# Editing a minibinder against a bacterial L,D-transpeptidase domain protein

The starting design is a 91-residue minibinder with four helices, set against a bacterial L,D-transpeptidase catalytic domain-containing protein. All structures and outcomes here come from comparing computer predictions, not from measurement.

Target: MKILIIFYLLLISSISYADNSIDIIVVNKSERILYVVKNDKIIKKYEIALGLNPTGHKKKEGDKKTPEGYYFIDGKNSNSKYFLSLHTSYPNFHDKQVSVKNNVNPGEHIAIHGLPSISILSQHLYSKGVDWTDGCIALNNSDMQELWDLTEEGTQIIIKP

Starting design: DSSDYFEEFLEAYLREGLINEEEFRRFLESYKENSKERKKEVNALLKQFQAVAKDKSLSPEERKREKRRLKMAIDRVYDEMLPEELLRVFQ

Here is the predicted structure of the unmutated complex.
Amino acid sequence: MKILIIFYLLLISSISYADNSIDIIVVNKSERILYVVKNDKIIKKYEIALGLNPTGHKKKEGDKKTPEGYYFIDGKNSNSKYFLSLHTSYPNFHDKQVSVKNNVNPGEHIAIHGLPSISILSQHLYSKGVDWTDGCIALNNSDMQELWDLTEEGTQIIIKP
Amino acid sequence: DSSDYFEEFLEAYLREGLINEEEFRRFLESYKENSKERKKEVNALLKQFQAVAKDKSLSPEERKREKRRLKMAIDRVYDEMLPEELLRVFQ
């Protein structure tokens, strides 16, 4: 216990010296809004597009659903075909247990990302407020750049219906 | 922030008719009971994940291995916080 507490405090102290990051990302699927929270305050709101089948929790690869539940950002990619990408931890432990029980592949690589510059269709659909992804969360590129700059790996994300 | 938005998560499911009011109250109470110490544990693991992600002294393979280990631990703690009956709604 004492050793874990000391180790934990040292890690927090190290992070605090360089930490400009936000506390949590909250996605409200029904509103199509992504909220950025820092110091218990919403500091940004972004419009988003979801998967083509946006209602309900993602259960398997190919269902075009956007996940619901508790995740965190486990990777950042500046070389994405979708401009910039924040990779989520989907599938989590529960998602994997359900997928094994149902004998399905839960899917992988659910991210928050921008719009591909070479896809005029995706940019048009986004501008009309149409969900167009395979399950990821899409933002326009100016919002995605801002979110990417605010977000570090390990940032919590909750995705609400 | 002591809130992790679980009540708001359940309210959305109540609004959609995926759970009823009795289930809402029961799941919220169970979550509050299950999450008292586990919130601290998950926050500690997330900070460790952030530290590993930034640690330039780790090789790429070591960083990937440690991130995977921490992800499994974080996901397990999240799962332990959730009421078992609520998990059936996701099935």

The binder's first helix lies across the target's Ile158, Lys160 and Pro161. Its second and third helices meet around the target's Phe72, with the third continuing toward Phe93, and its tail reaches the target's His94. Each trial edits the best binder so far, called the template.

Trial 1. Glutamine 50 to histidine comes with aspartate 79 to tyrosine. Gln50 grazes the target's Glu153 to Thr155, and Asp79 rests on its Phe93 and His94. Is this a gain, a loss or no change? Prediction: a gain, and both edits enter the template. His50 meets the target's Glu152 and hydrogen-bonds to the Glu153 backbone, while Tyr79 keeps the old contacts and adds a hydrogen bond to Gln97. A ring plausibly suits that aromatic patch better than a carboxylate, though either edit could be responsible.

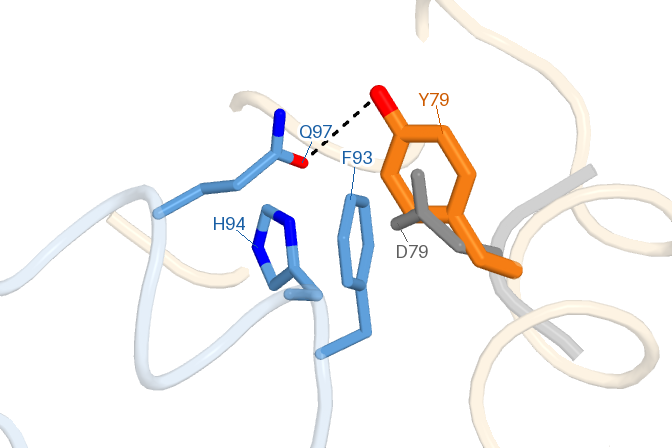
Aspartate 79 to tyrosine beside the target's Phe93, His94 and Gln97, with the old side chain gray, the new one orange and target residues blue. The close-ups each come from a single predicted structure, whose polar contacts are dashed; a bond that most other predictions lack is treated as absent in the text.

Trial 2. Glu8, in the first helix, forms a salt bridge with the target's Lys160. Could glutamate 8 to valine weaken the interaction? Prediction: yes, severely, so the template stays. The variant has no reliable placement on the target. Valine cannot pair with lysine and is less comfortable in a helix, and either may matter.

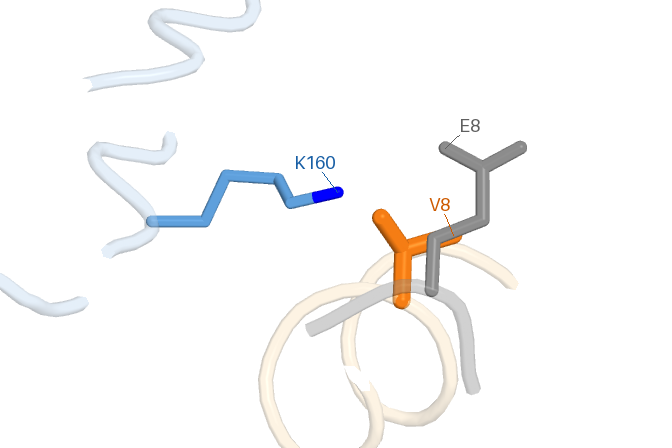
Glutamate 8 to valine near the target's Lys160.

Trial 3. The edits are phenylalanine 6 to tryptophan, glutamate 8 to aspartate and leucine 46 to valine. Phe6 touches the target's Tyr70, Glu8 pairs with Lys160, and Leu46 lies against Phe72, Gly154 and Gln156. Would this binder hold on more firmly? Prediction: no, far less firmly, and the edits are dropped. No convincing complex emerges. Aspartate keeps the charge, so a crowded tryptophan or a valine that falls short seems the likelier cause.

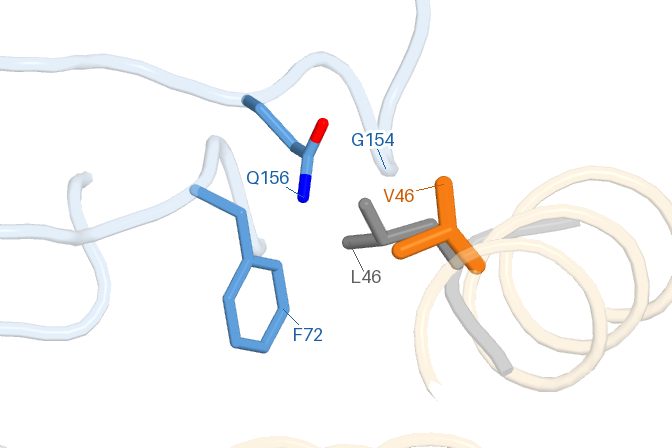
Leucine 46 to valine by the target's Phe72, Gly154 and Gln156.

Trial 4. His50 hydrogen-bonds to the backbone of the target's Glu153, and Asp75, in the third helix, touches its Asn92 and Phe93. Does binding rise after histidine 50 to proline and aspartate 75 to tyrosine? Prediction: no, it falls steeply, and neither is kept. The binder's position becomes uncertain. Proline may disrupt the second helix, and tyrosine may not fit where aspartate sat.

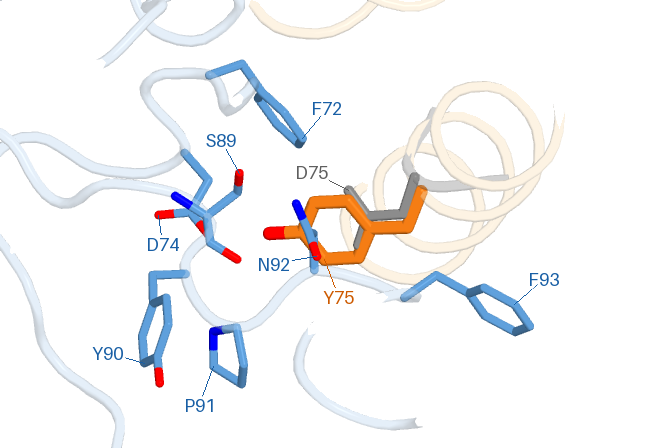
Aspartate 75 to tyrosine, overlaid on the template's pose near the target's Asn92 and Phe93.

Trial 5. Glu8 still pairs with the target's Lys160, and Leu46 still covers its Phe72. Should we expect improvement from glutamate 8 to histidine with leucine 46 to isoleucine? Prediction: no, expect a large decline, leaving the template unchanged. No dependable arrangement is found. Histidine gives up the negative charge and isoleucine branches closer to the backbone, but their effects cannot be separated.

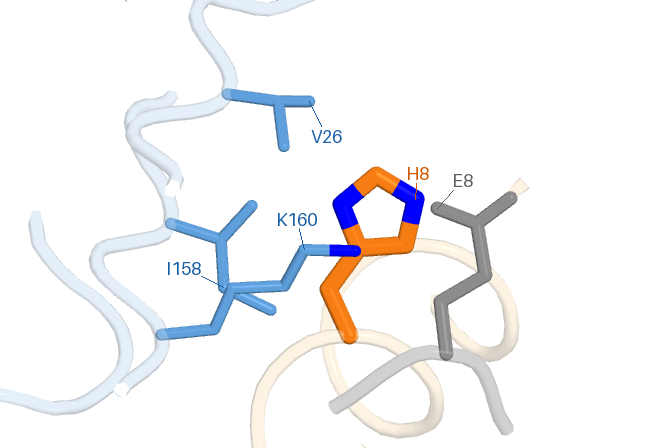
Glutamate 8 to histidine, overlaid on the template's pose near the target's Val26, Ile158 and Lys160.

Trial 6. Tyr31, in the second helix, only brushes the target's Tyr70. Would tyrosine 31 to tryptophan beat the template? Prediction: most likely yes, and it is carried forward. Trp31 makes solid contact with that tyrosine, probably because its larger ring spans the gap. Elsewhere, the binder's Glu8 settles against Lys160 and its Leu46 loses touch with Gln156.

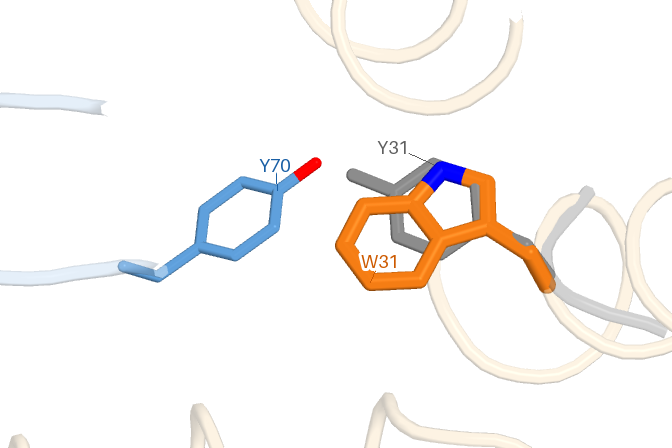
Tyrosine 31 to tryptophan beside the target's Tyr70.

Trial 7. This trial combines leucine 46 to tyrosine, phenylalanine 49 to glutamate and lysine 67 to glutamate. Leu46 and Phe49 cover the target's Phe72, Phe49 also meets Asp74 and Glu153, and Lys67 forms a salt bridge with Glu153. Gain, loss or no change? Prediction: a heavy loss, so all are discarded. The model cannot place the binder with confidence. Two new negative charges facing acidic residues probably repel, and tyrosine may crowd the patch.

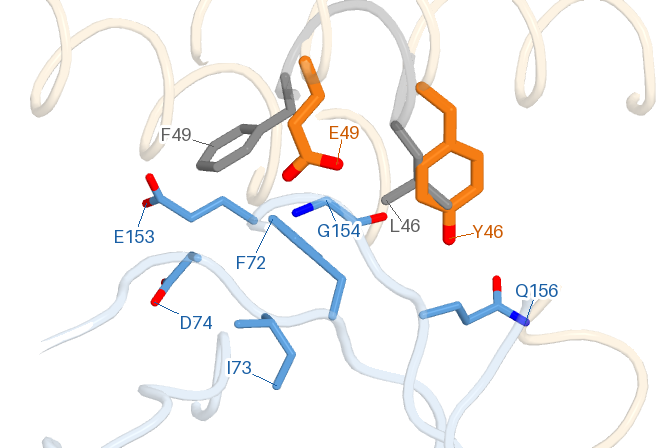
Phenylalanine 49 to glutamate and leucine 46 to tyrosine, overlaid on the template's pose near the target's Phe72, Asp74 and Glu153.

Trial 8. The edits are glutamate 8 to aspartate, lysine 47 to arginine and leucine 82 to methionine. Of the old residues, only Glu8 has a steady partner, the target's Lys160. Could these weaken the interaction? Prediction: unlikely; they should strengthen it, and all join the template. Asp8 preserves the salt bridge, Arg47 finds no lasting partner, and Met82 reaches from a loop to the target's Tyr70. The binder's Leu46 also regains Gln156. No edit can claim the gain alone, but the shorter acid looks acceptable.

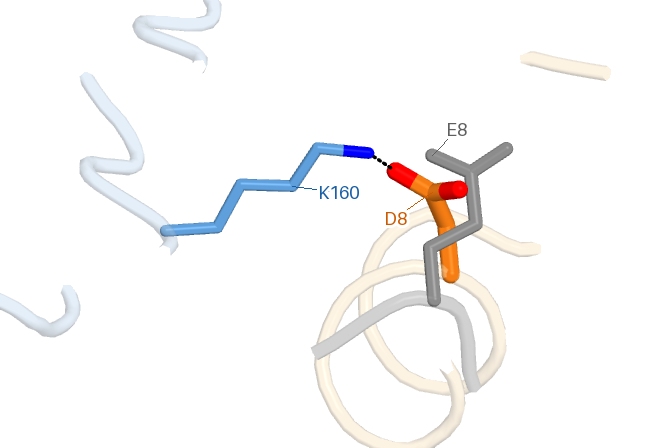
Glutamate 8 to aspartate beside the target's Lys160.

Trial 9. Tyr78, in the third helix, lies against the target's Tyr70 and Tyr71 and hydrogen-bonds to Gln156. With tyrosine 78 to leucine, would the binder hold on more firmly? Prediction: yes, more firmly, and this becomes the template. Leu78 keeps only Tyr70, while the binder's Met82 loses that contact and its Gln91 loses a hydrogen bond to Lys101. The contacts do not explain the gain; perhaps leucine lets the helices settle more comfortably.

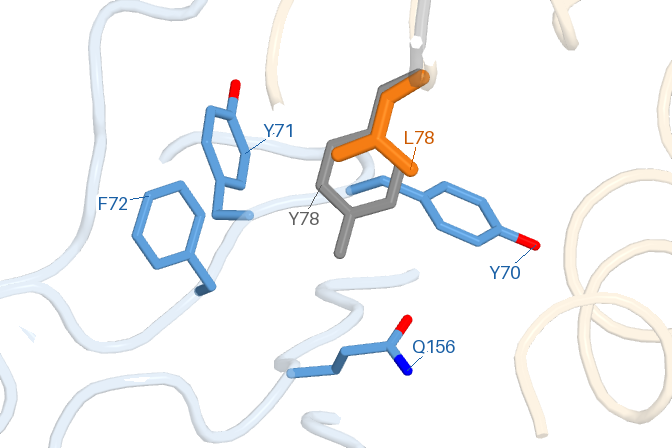
Tyrosine 78 to leucine among the target's Tyr70, Tyr71, Phe72 and Gln156.

Trial 10. Tyr5 covers the target's Ile24, Val26 and Ile158, and Leu78 touches its Tyr70. Does binding rise after tyrosine 5 to histidine and leucine 78 to tyrosine? Prediction: no, it falls, and the template stands. His5 loses Ile24, while Tyr78 recovers Tyr71 and Gln156. Undoing the previous edit probably costs something, and histidine is likely a poorer cover for hydrophobic side chains.

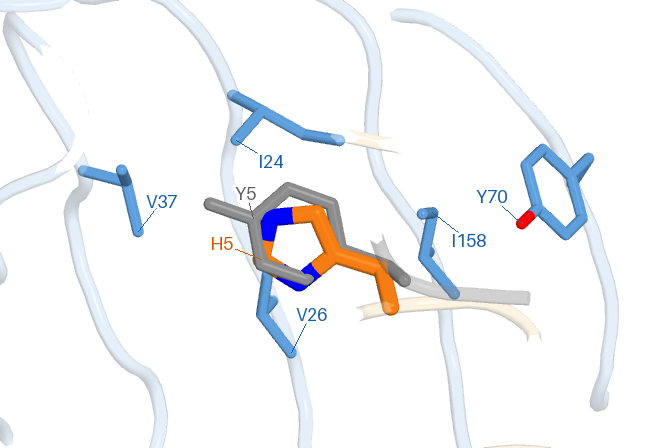
Tyrosine 5 to histidine near the target's Ile24, Val26 and Ile158.

Trial 11. Tyr5 sits on that same hydrophobic patch, and Asp75 touches the target's Asn92. Should tyrosine 5 to histidine with aspartate 75 to asparagine improve the binder? Prediction: no, expect a sharp decline, and both are set aside. No trustworthy complex appears. His5 still allowed one in the previous trial, which casts suspicion on Asn75, although position 78 also differs.

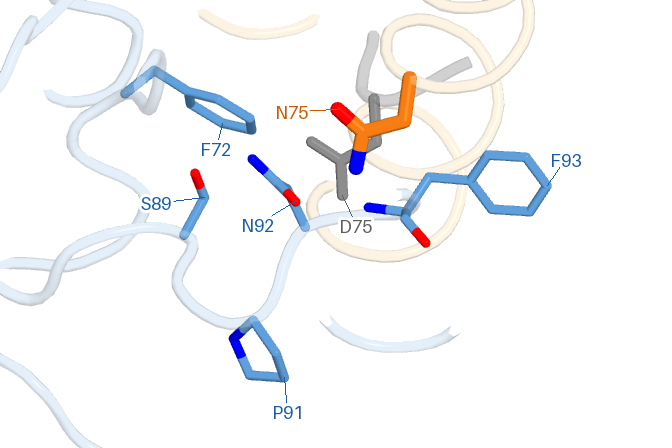
Aspartate 75 to asparagine, overlaid on the template's pose near the target's Asn92 and Phe93.

Trial 12. Here the edits are glutamate 37 to aspartate, aspartate 75 to asparagine and leucine 78 to tyrosine. Glu37 has no regular target partner, Asp75 meets the target's Asn92, and Leu78 meets Tyr70. Would this variant beat the template? Prediction: probably not; it would fall far short and is dropped. Its placement is again unreliable. Asparagine is close to aspartate in size, so the lost charge may matter, though no salt bridge to the target accounts for it.

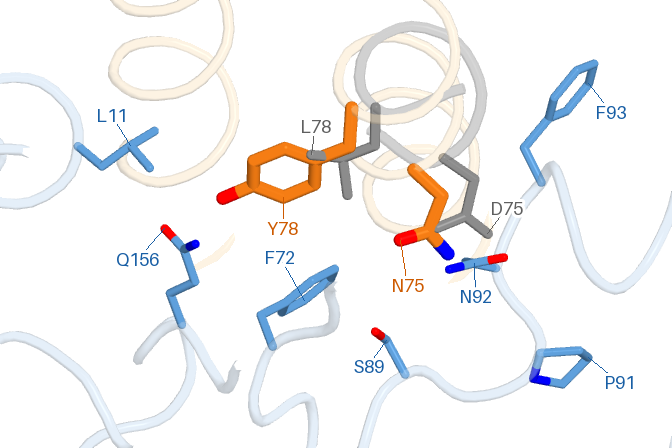
Aspartate 75 to asparagine and leucine 78 to tyrosine near the target's Phe72, Asn92 and Gln156.

Trial 13. Tyrosine 5 to aspartate joins arginine 76 to lysine and leucine 78 to tyrosine. Tyr5 covers the target's Ile24, Val26 and Ile158, Arg76 skims Phe93, and Leu78 touches Tyr70. Gain, loss or no change? Prediction: a large loss, and nothing is kept. Asp5 forms a salt bridge with the target's Lys160 but abandons Ile24 and Val26, and the binder's Phe6 slips off Tyr70. Lys76 still skims Phe93, and Tyr78 regains its hydrogen bonds. These polar contacts apparently cannot replace the hydrophobic cover.

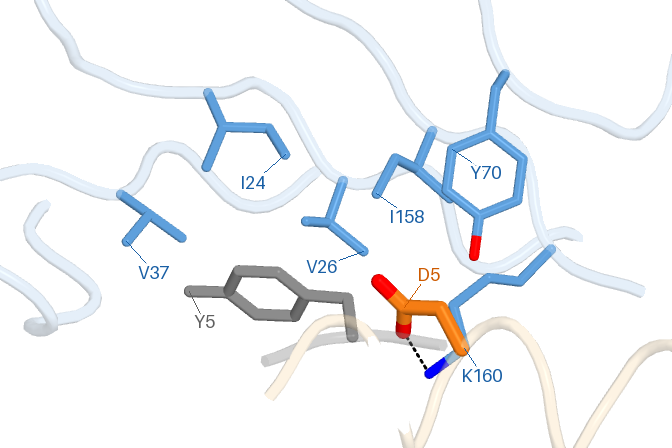
Tyrosine 5 to aspartate near the target's Ile24, Val26, Ile158 and Lys160.

Trial 14. Leu18, in a loop, makes no consistent target contact, and Arg76 just reaches the target's Phe93. Could leucine 18 to glutamine with arginine 76 to lysine weaken the interaction? Prediction: unlikely; it should stay similar, so the template is retained. Both new residues remain peripheral, which probably explains the tolerance, despite a few added contacts elsewhere.

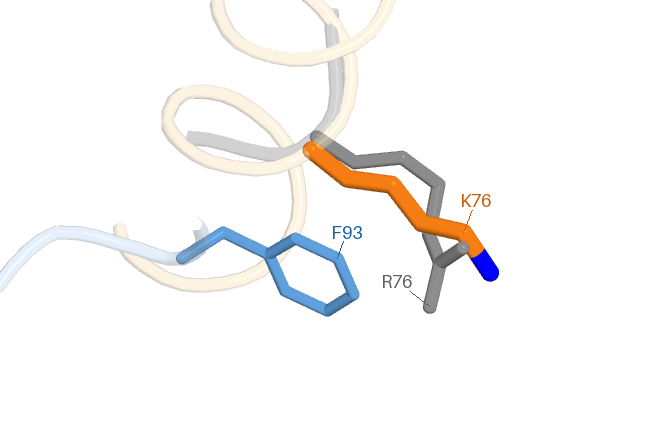
Arginine 76 to lysine near the target's Phe93.

Trial 15. Phe49, in the second helix, nestles against the target's Phe72, Asp74 and Glu153. With phenylalanine 49 to tyrosine, would the binder hold on more firmly? Prediction: no, much less firmly, so phenylalanine stays. Tyr49 keeps those neighbors, adds Gly154 and hydrogen-bonds to the Asp74 backbone, while the binder's distant Phe90 loses His94. The local contacts do not explain the drop. Making room for the hydroxyl may shift the whole binder.

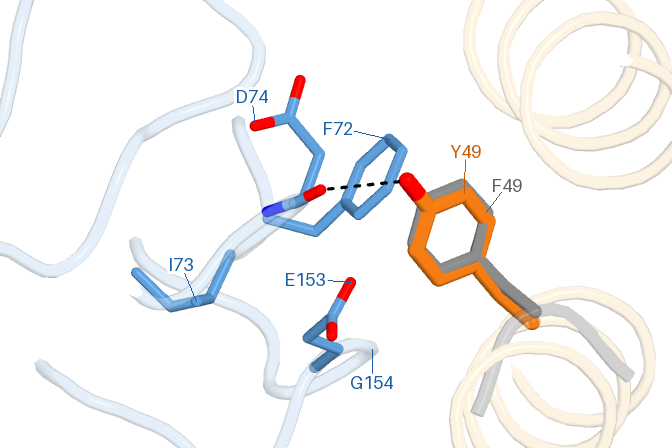
Phenylalanine 49 to tyrosine among the target's Phe72, Asp74, Glu153 and Gly154.

Trial 16. The edits are valine 42 to leucine, histidine 50 to arginine and glutamine 91 to aspartate. Val42 has no stable target contact, His50 meets the target's Glu152 and Glu153, and the terminal Gln91 makes a backbone hydrogen bond to Lys59. Does binding rise? Prediction: yes, greatly, and all three are adopted. Leu42 grazes the target's Gln156, Arg50 hovers by Glu152 and Glu153, and Asp91 adds a hydrogen bond to His94. The binder's Asp8 also renews its pairing with Lys160, and its Phe9 gains Tyr70. Better charge matching may contribute, but the credit cannot be divided.

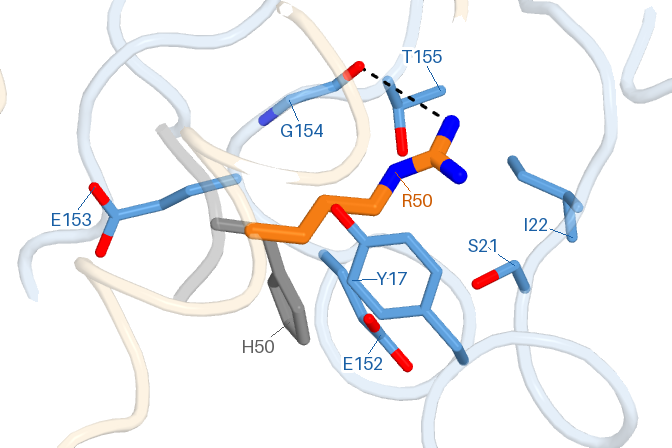
Histidine 50 to arginine near the target's Ser21, Glu152, Glu153 and Thr155.

Trial 17. Arg50 lightly touches the target's stretch from Glu152 to Thr155, and Asp75 rests on its Asn92. Should we expect improvement from arginine 50 to histidine with aspartate 75 to asparagine? Prediction: no, expect a major decline, and the template holds. The binder has no clear docking position. Earlier templates carried His50 without this problem, so Asn75 is the stronger suspect.

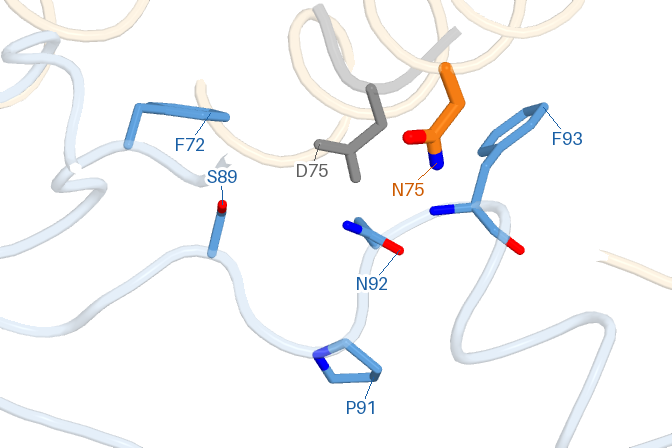
Aspartate 75 to asparagine, overlaid on the template's pose beside the target's Pro91, Asn92 and Phe93.

Trial 18. This trial makes aspartate 1 to lysine, phenylalanine 9 to isoleucine and alanine 12 to valine. Asp1 grazes the target's Asp40, Phe9 spans Gly69, Tyr70, Ile158 and Lys160, and Ala12 sits against Lys160 and Pro161. Would the variant beat the template? Prediction: probably not; it would fall far behind and is discarded. No credible complex forms. Losing a broad ring while enlarging a close-fitting alanine may spoil the first helix's seating.

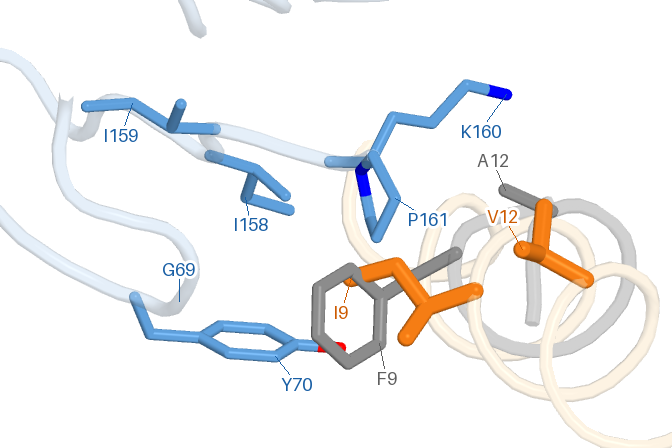
Phenylalanine 9 to isoleucine and alanine 12 to valine near the target's Tyr70, Ile158, Lys160 and Pro161.

The best design comes from trial 16. It has a confidently modelled interface and is predicted to bind far better than the start.

Final design: DSSDYFEDFLEAYLREGLINEEEFRRFLESWKENSKERKKELNALLRQFRAVAKDKSLSPEERKREKRRLKMAIDRVLYEMMPEELLRVFD

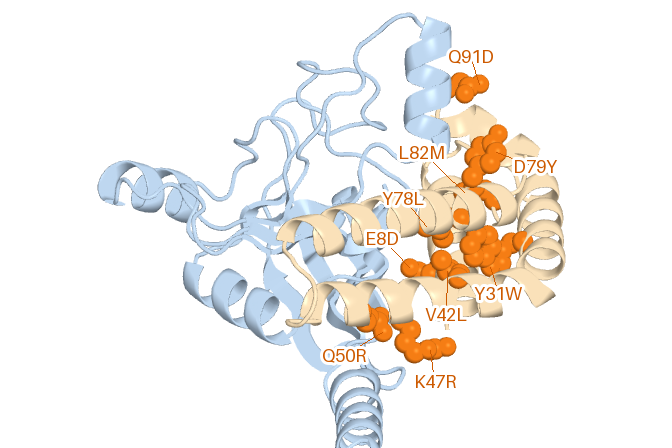
The final complex, with the target pale blue, the binder pale orange and side chains that differ from the start as orange spheres.

What does this target want from a binder? The predictions favor hydrophobic cover in three places: the binder's Tyr5 and Phe9 around the target's Ile158, its Trp31 and Leu78 on Tyr70, and its Leu46 and Phe49 on Phe72. Single edits support tryptophan over tyrosine at 31, leucine over tyrosine at 78, and phenylalanine over tyrosine at 49.

Around those patches, they favor an acid at binder position 8 facing the target's Lys160, and the basic Arg50 and Lys67 near its Glu152 and Glu153. The binder's Tyr79 and Asp91 appear to suit the region around the target's His94. Apart from position 8, these preferences rest on combined edits.

The predictions argue against smaller polar residues at binder position 5, acids facing the target's Asp74 and Glu153, and proline within the second helix. Leu46 and Asp75 are best left in place, since every variant changing either fares far worse, though neither is edited alone. An extra hydrogen bond is no assurance of better predicted binding, as tyrosines at 49 and 78 both show.